# Tuning a minibinder against an AraC/XylS-type domain

The target is an HTH araC/xylS-type domain-containing protein from the Bacteroidota/Chlorobiota group, HTH standing for helix-turn-helix.

Target sequence: MEEIGNALKVLKPKIREVRTVQEWSTEMGCNDPKYFARLFRRHFGITCKDALIKVRVEKLFDCIQKNPNQKNYCDAQEVGLPDEVALNKYLRTHVGKNPTDFKMAVRTGEITKQTIWKNRIVKKGRNIY

Starting minibinder, 71 residues: ENEEEKEYKRLYRFIEEVLKELRKRKGLKKIEFTEEQYEEVIDYVDVNSEYIDATYEETKEVYIEVVESLQ

Predicted starting complex, target first:
Amino acid sequence: MEEIGNALKVLKPKIREVRTVQEWSTEMGCNDPKYFARLFRRHFGITCKDALIKVRVEKLFDCIQKNPNQKNYCDAQEVGLPDEVALNKYLRTHVGKNPTDFKMAVRTGEITKQTIWKNRIVKKGRNIY
Amino acid sequence: ENEEEKEYKRLYRFIEEVLKELRKRKGLKKIEFTEEQYEEVIDYVDVNSEYIDATYEETKEVYIEVVESLQ
Repeated sequence: MEEIGNALKVLKPKIREVRTVQEWSTEMGCNDPKYFARLFRRHFGITCKDALIKVRVEKLFDCIQKNPNQKNYCDAQEVGLPDEVALNKYLRTHVGKNPTDFKMAVRTGEITKQTIWKNRIVKKGRNIY
Repeated sequence: ENEEEKEYKRLYRFIEEVLKELRKRKGLKKIEFTEEQYEEVIDYVDVNSEYIDATYEETKEVYIEVVESLQ
């Protein structure tokens, strides 16, 4: 098994392909996803699910900065989502913004990599973390 | 206490809300979890929840199902 401290370094270049905690555990060389999830949470202080969301949103941030006029469909593909409908749902569910508002927030500096990693992921209705 | 510890404690509080709701729905008496049972529920949901479309309400229902299965 890869050292738990390297979990994000393993995930980030593969965020388009890795969609589940089970898949992430496999990439870490761990055949026990619950054991991986416990180690991750104890080491990083957030769940694997939250980390997957943060890494995907961070990737989207990077894509928007590189190609600010890119269509939503292309942005979705870059972060492993099938289309712009999925991207919209993802951002509304986890960030509380539609793609237009998210891109504006990135442009104005409201959202940065630091805020992505320091802020709680917003769930519809109520934060659970 | 740092921010990570505060967030960890909030997961436990969320499970307490789930236990309260389950008791209300089923008329069950008090349910007391050990620290290991809290950890097991958190890790199980982390591994098994849908990450793309999970809303707060969907997440809560998954926890209710998991907690109920432990009874």

The site includes a target helix bearing Lys34, Arg38 and Arg41, the stretch from Gly45 to Lys49, residues around Gln22 and His94, and a loop bearing Arg120, Ile128 and Tyr129.

All structures and binding outcomes here come from computation, not measurement. Each step makes one swap in the reference, meaning the best design so far, and only swaps that improve on it are carried forward.

## Step 1: Glu40Gln

Glu40Gln, in the binder's second helix, has a roughly neutral influence on predicted binding. The glutamate forms a salt bridge with target Lys34, whereas the uncharged glutamine only grazes target Arg38. That bridge therefore seems dispensable.

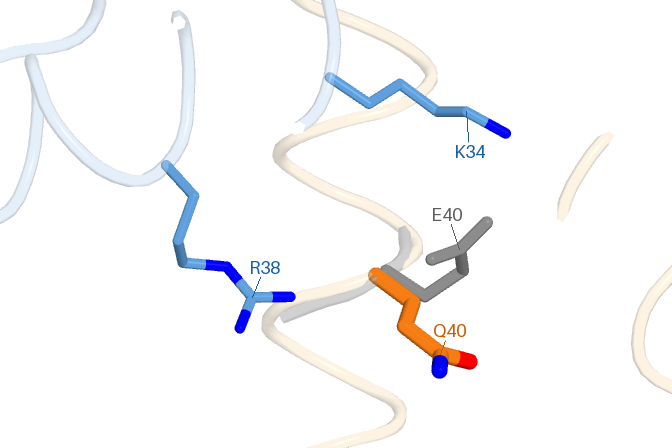
Glu40Gln with target Lys34 and Arg38, showing the old side chain in gray, the new one in orange and target residues in blue. In every panel, a dashed line is a polar contact in that particular model; some don't hold up in repeat predictions, and the text doesn't count them.

## Step 2: Ile42Val

The Ile42Val variant is predicted to bind the target worse. Both side chains rest against target Arg41 from the second helix. Valine is one carbon smaller, so it may cover the arginine's long stem less well.

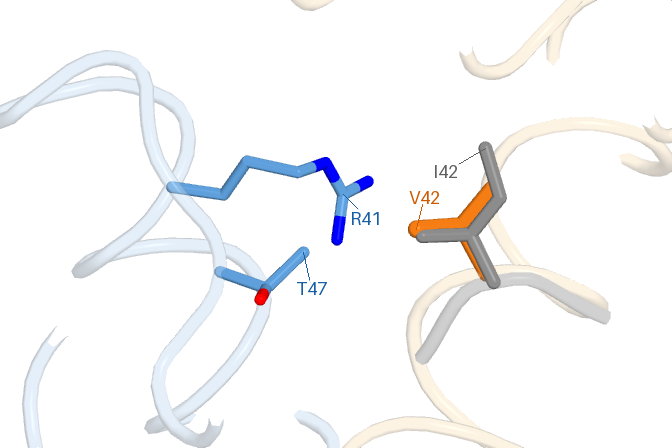
Ile42Val with target Arg41 and Thr47.

## Step 3: Tyr51Phe

With Tyr51Phe, the binder is expected to hold the target about as firmly. This loop tyrosine lies against target Thr20, while phenylalanine, lacking the hydroxyl, merely brushes target Lys49. Neither the hydroxyl nor the original contact appears essential.

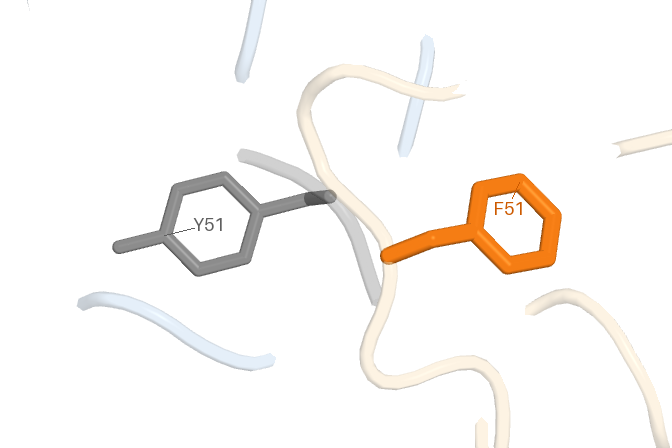
Tyr51Phe, with the old binder laid onto the new pose.

## Step 4: Thr55Gln

The computed binding verdict on Thr55Gln: worsened. Threonine, in a binder loop, leans on target Lys124. The longer glutamine may suit this loop poorly, but the variant cannot be placed reliably on the target, so the cause is uncertain.

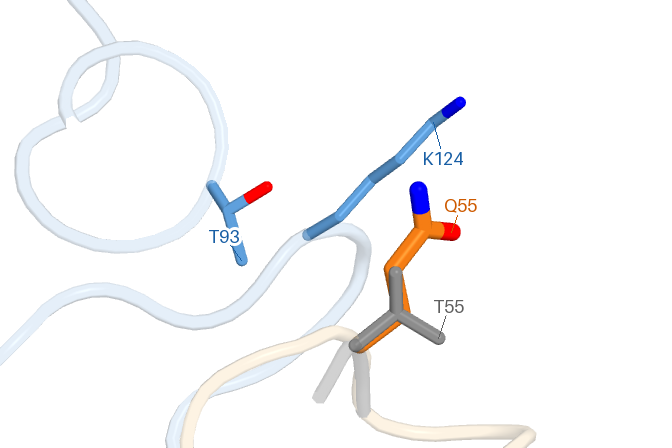
Thr55Gln laid onto the earlier design's pose, with target Thr93 and Lys124.

## Step 5: Arg10Gln

With Arg10Gln, predictions suggest the binder may well bind much as before. In the first helix, Arg10 touches target Arg120 and Tyr129, bringing like charges close. Glutamine keeps no lasting contact, and binder Thr55 leaves target Lys124. Relief from repulsion may offset the lost packing.

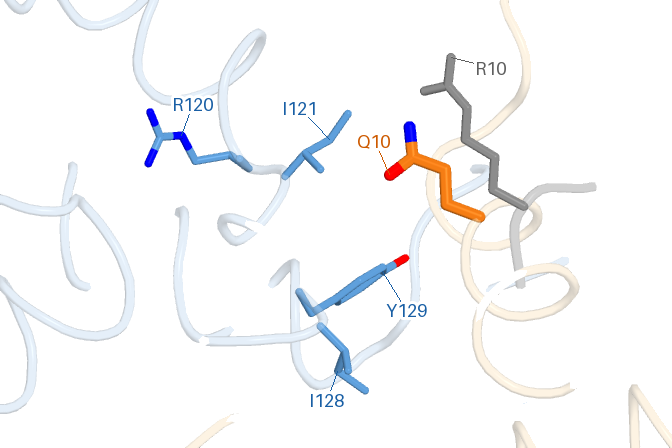
Arg10Gln with target Arg120, Ile121, Ile128 and Tyr129.

## Step 6: Ile52Leu

Ile52Leu, in a binder loop, has little influence on modelled binding. Leucine gives up isoleucine's packing against target Tyr90 but keeps the backbone hydrogen bond to target His94. Elsewhere, binder Ser49 gains a backbone hydrogen bond to target Lys49 and binder Asp53 meets target Thr93, while binder Glu7 loses its salt bridge to target Arg120. These changes plausibly cancel.

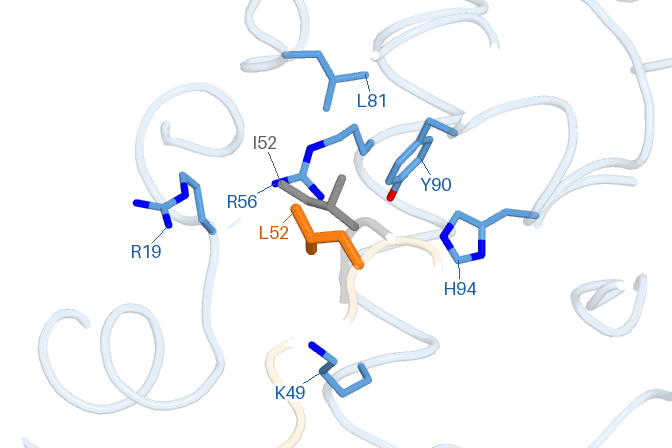
Ile52Leu with target residues including Lys49, Tyr90 and His94.

## Step 7: Asp43Asn

The Asp43Asn variant is predicted to bind far worse. From the second helix, aspartate lies against target Arg38 and forms salt bridges with it and target Arg41. Asparagine has a similar shape but no charge, and no trustworthy bound arrangement emerges. It probably forfeits the attraction while offering nothing in its place.

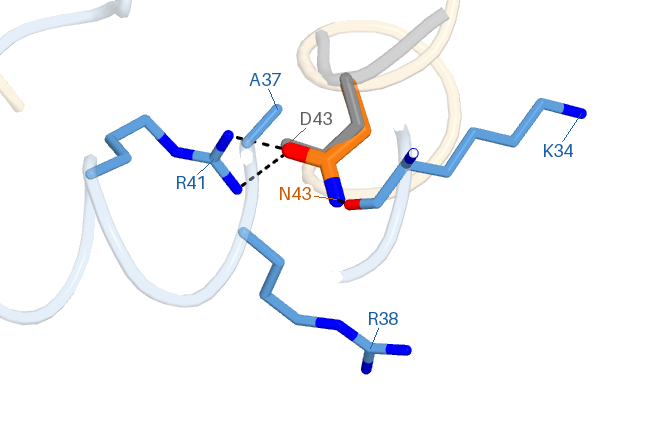
Asp43Asn with target Lys34, Ala37, Arg38 and Arg41.

## Step 8: Glu39Thr

With Glu39Thr, the binder is expected to hold the target much less firmly. Glu39, a helical turn from binder Asp43, also pairs with target Arg41. Threonine is short, neutral and less suited to helices, any of which could matter. The variant's placement is too uncertain to reveal new contacts.

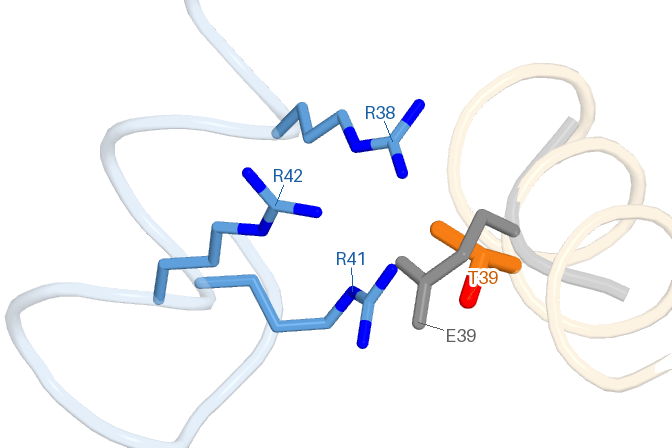
Glu39Thr with target Arg38, Arg41 and Arg42.

## Step 9: Glu7Ser

For Glu7Ser, the predicted verdict is weaker binding. This first-helix glutamate sits against target Arg120 and Tyr129, forming a salt bridge with the arginine. Serine only skims target Gly45, Ile46 and Tyr129, suggesting that the position needs reach, charge or both.

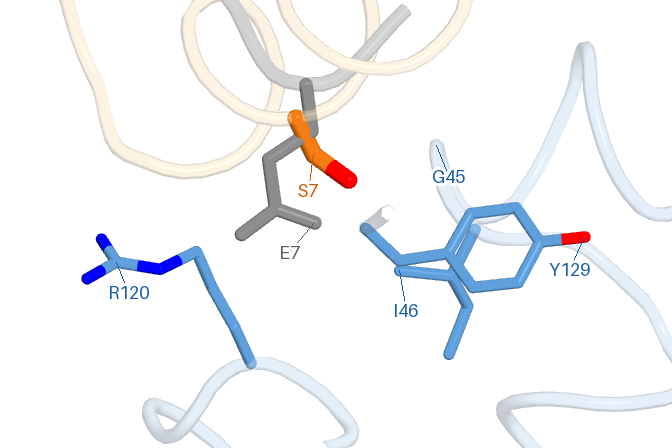
Glu7Ser with target Gly45, Ile46, Arg120 and Tyr129.

## Step 10: Asp46Gln

With Asp46Gln, the binder is predicted to bind far less avidly. This second-helix aspartate nestles against target Thr47 and Cys48 and hydrogen-bonds to the backbone of target Cys48 and Lys49. A short carboxylate is a good partner for backbone NH groups. The longer, neutral glutamine probably cannot reproduce that fit, and the variant yields no dependable pose.

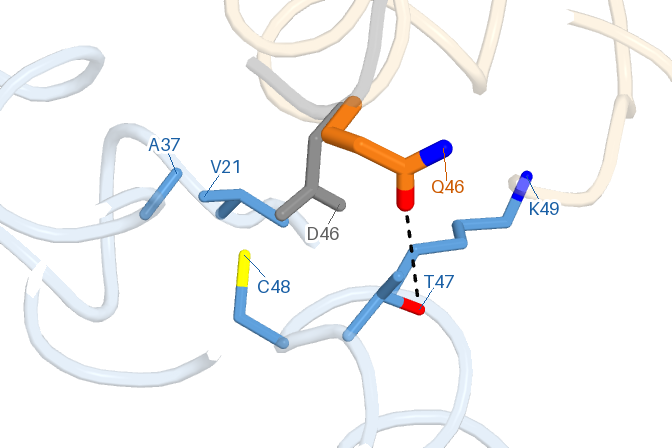
Asp46Gln with target residues including Thr47, Cys48 and Lys49.

## Step 11: Tyr44Thr

Tyr44Thr, in the second helix, is predicted to favor binding, and the variant becomes the reference. Both residues make only glancing contact with target Lys34, so local contacts do not explain the gain.

Elsewhere, binder Glu39 gains a salt bridge to target Arg42, and binder Asp43 and Ile52 settle against target Lys34 and Arg19, respectively. Binder Val47 and Thr55 lose their packing with target Gln22 and Lys124. Removing the bulky ring may let the helix seat differently.

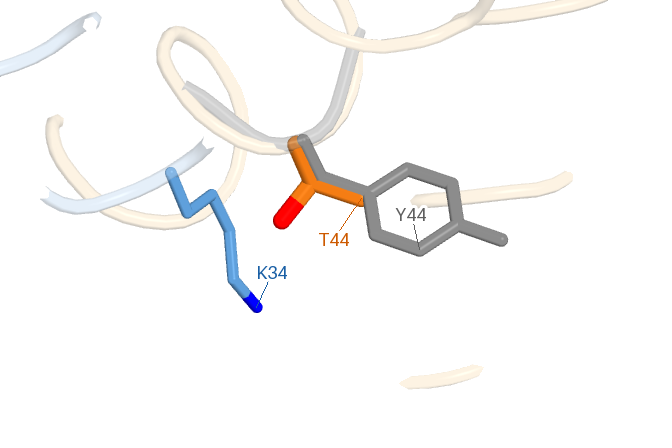
Tyr44Thr with target Lys34.

## Step 12: Asp43Leu

The Asp43Leu variant is modelled to bind about as well as the new reference, so aspartate stays. Leucine loses the salt bridges to target Arg38 and Arg41, but keeps packing against target Lys34 and Arg38 and adds Ala37. Binder Glu36 and Glu39 also lose their bridges to target Arg38 and Arg41, and binder Asp46 parts from target Ala37.

Charge at position 43 thus looks replaceable. Nonpolar packing may compensate in a way asparagine cannot, although the two swaps start from different references.

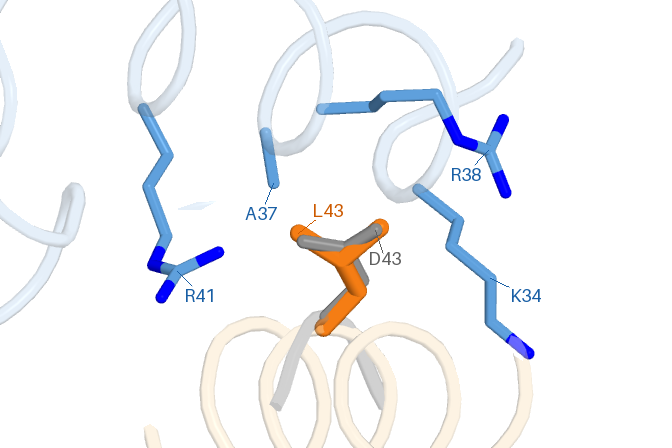
Asp43Leu with target Lys34, Ala37, Arg38 and Arg41.

## Step 13: Val67Ile

With Val67Ile, the binder is expected to hold the target more firmly, and the swap joins Tyr44Thr in the reference. Neither residue at this third-helix position stays in touch with the target, so the effect is presumably indirect, perhaps through the binder's own packing.

Binder Glu39 takes over from Ile42 in packing against target Arg41, and the backbone of binder Val45 gains a hydrogen bond to target Lys49. The salt bridge from binder Glu36 to target Arg38 disappears.

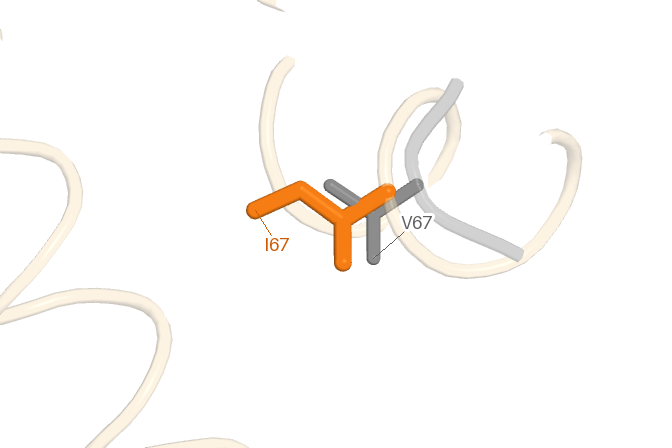
Val67Ile, with no target residue near enough to draw.

## Step 14: Glu4Tyr

The computed verdict on Glu4Tyr is poorer binding. In the reference, this loop glutamate has no persistent target partner, whereas tyrosine lies against target Phe44 and Gly45. Binder Val47 and Ser49 also gain contacts with target Gln22 and Thr20, respectively.

However, the hydrogen bond between the backbones of binder Tyr8 and target Gly45 is lost, as is the packing of binder Asp53 against target Lys89. The ring may disturb more than it contributes.

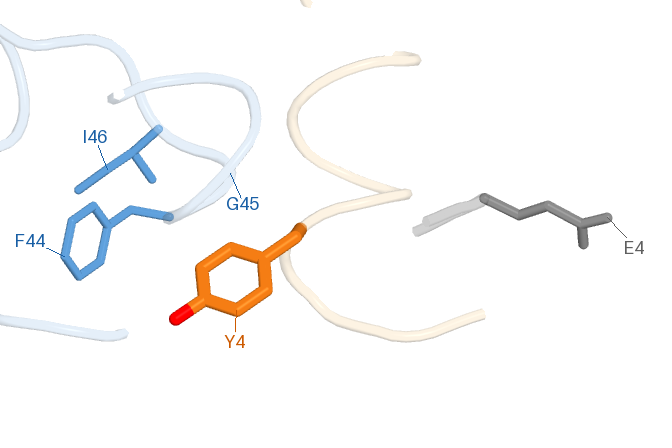
Glu4Tyr with target Phe44, Gly45 and Ile46, the old binder laid onto the new pose.

## Step 15: Glu40Asp

With Glu40Asp, the modelled binder may well bind much as before, and the reference stands. The shorter acid keeps the salt bridge to target Lys34. Binder Tyr8, Val47 and Glu57 gain polar contacts with target Arg41, Gln22 and Arg126, respectively, while binder Val45 loses its hydrogen bond to target Lys49. Together with Glu40Gln, this suggests a tolerant position.

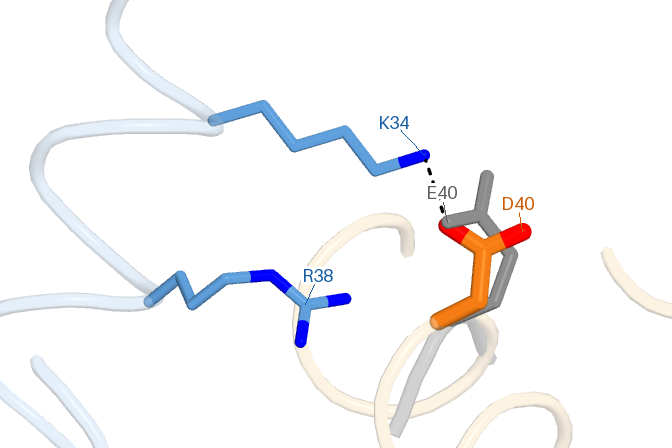
Glu40Asp with target Lys34 and Arg38.

## Step 16: Val47Ala

Val47Ala, in the second helix, favors predicted binding and is carried forward. Alanine retains valine's packing against target Pro33 and Lys34, and its backbone gains a hydrogen bond to target Gln22. Binder Arg10 forms a salt bridge with target Asp50, and binder Ser49 meets target Thr20. Binder Glu39 and Val45 lose their links to target Arg42 and Lys49. Small and well suited to helices, alanine may allow a closer approach.

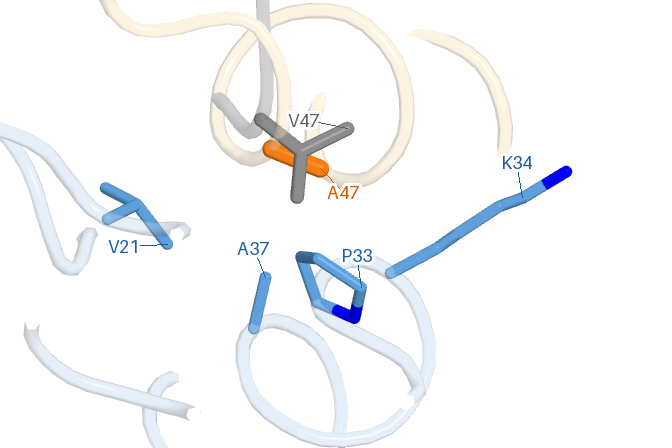
Val47Ala with target Val21, Pro33, Lys34 and Ala37.

## The resulting design

The best design combines Tyr44Thr, Val67Ile and Val47Ala. It is predicted to bind far better than the starting design, and its interface is modelled with confidence.

Final sequence: ENEEEKEYKRLYRFIEEVLKELRKRKGLKKIEFTEEQYEEVIDTVDANSEYIDATYEETKEVYIEVIESLQ

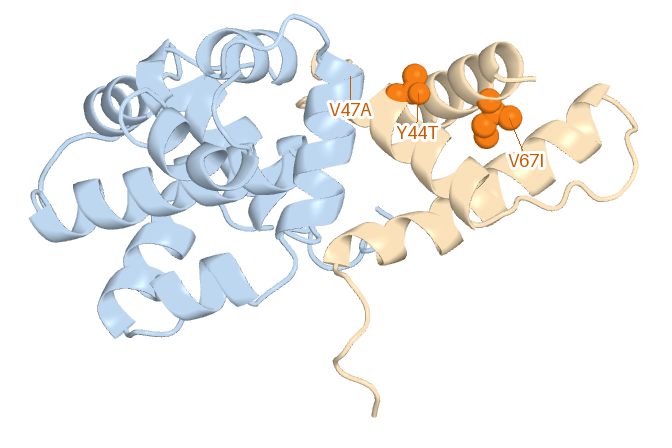
The whole final complex, with the target pale blue, the binder pale orange and side chains that differ from the start as orange spheres.

## What this target wants from a binder

The predictions favor an acidic second helix facing the target's basic one. Binder Asp46, bonded to the target backbone at Cys48 and Lys49, and binder Glu39, paired with target Arg41, appear to carry the interface along with position 43. That position accepts aspartate or, with Thr44 present, leucine. Binder Glu7, beside target Arg120, lends support.

They also favor the smaller threonine at binder position 44 and alanine at 47, both near target Lys34, and isoleucine at 67, away from the interface. Binder positions 10, 40, 51 and 52 tolerate the swaps tried.

The swaps to avoid most, according to the predictions, are neutral polar replacements for the central acids: Glu39Thr, Asp43Asn and Asp46Gln. Shortening binder Glu7 to serine or Ile42 to valine is also disfavored, as is placing glutamine at 55 or tyrosine at 4.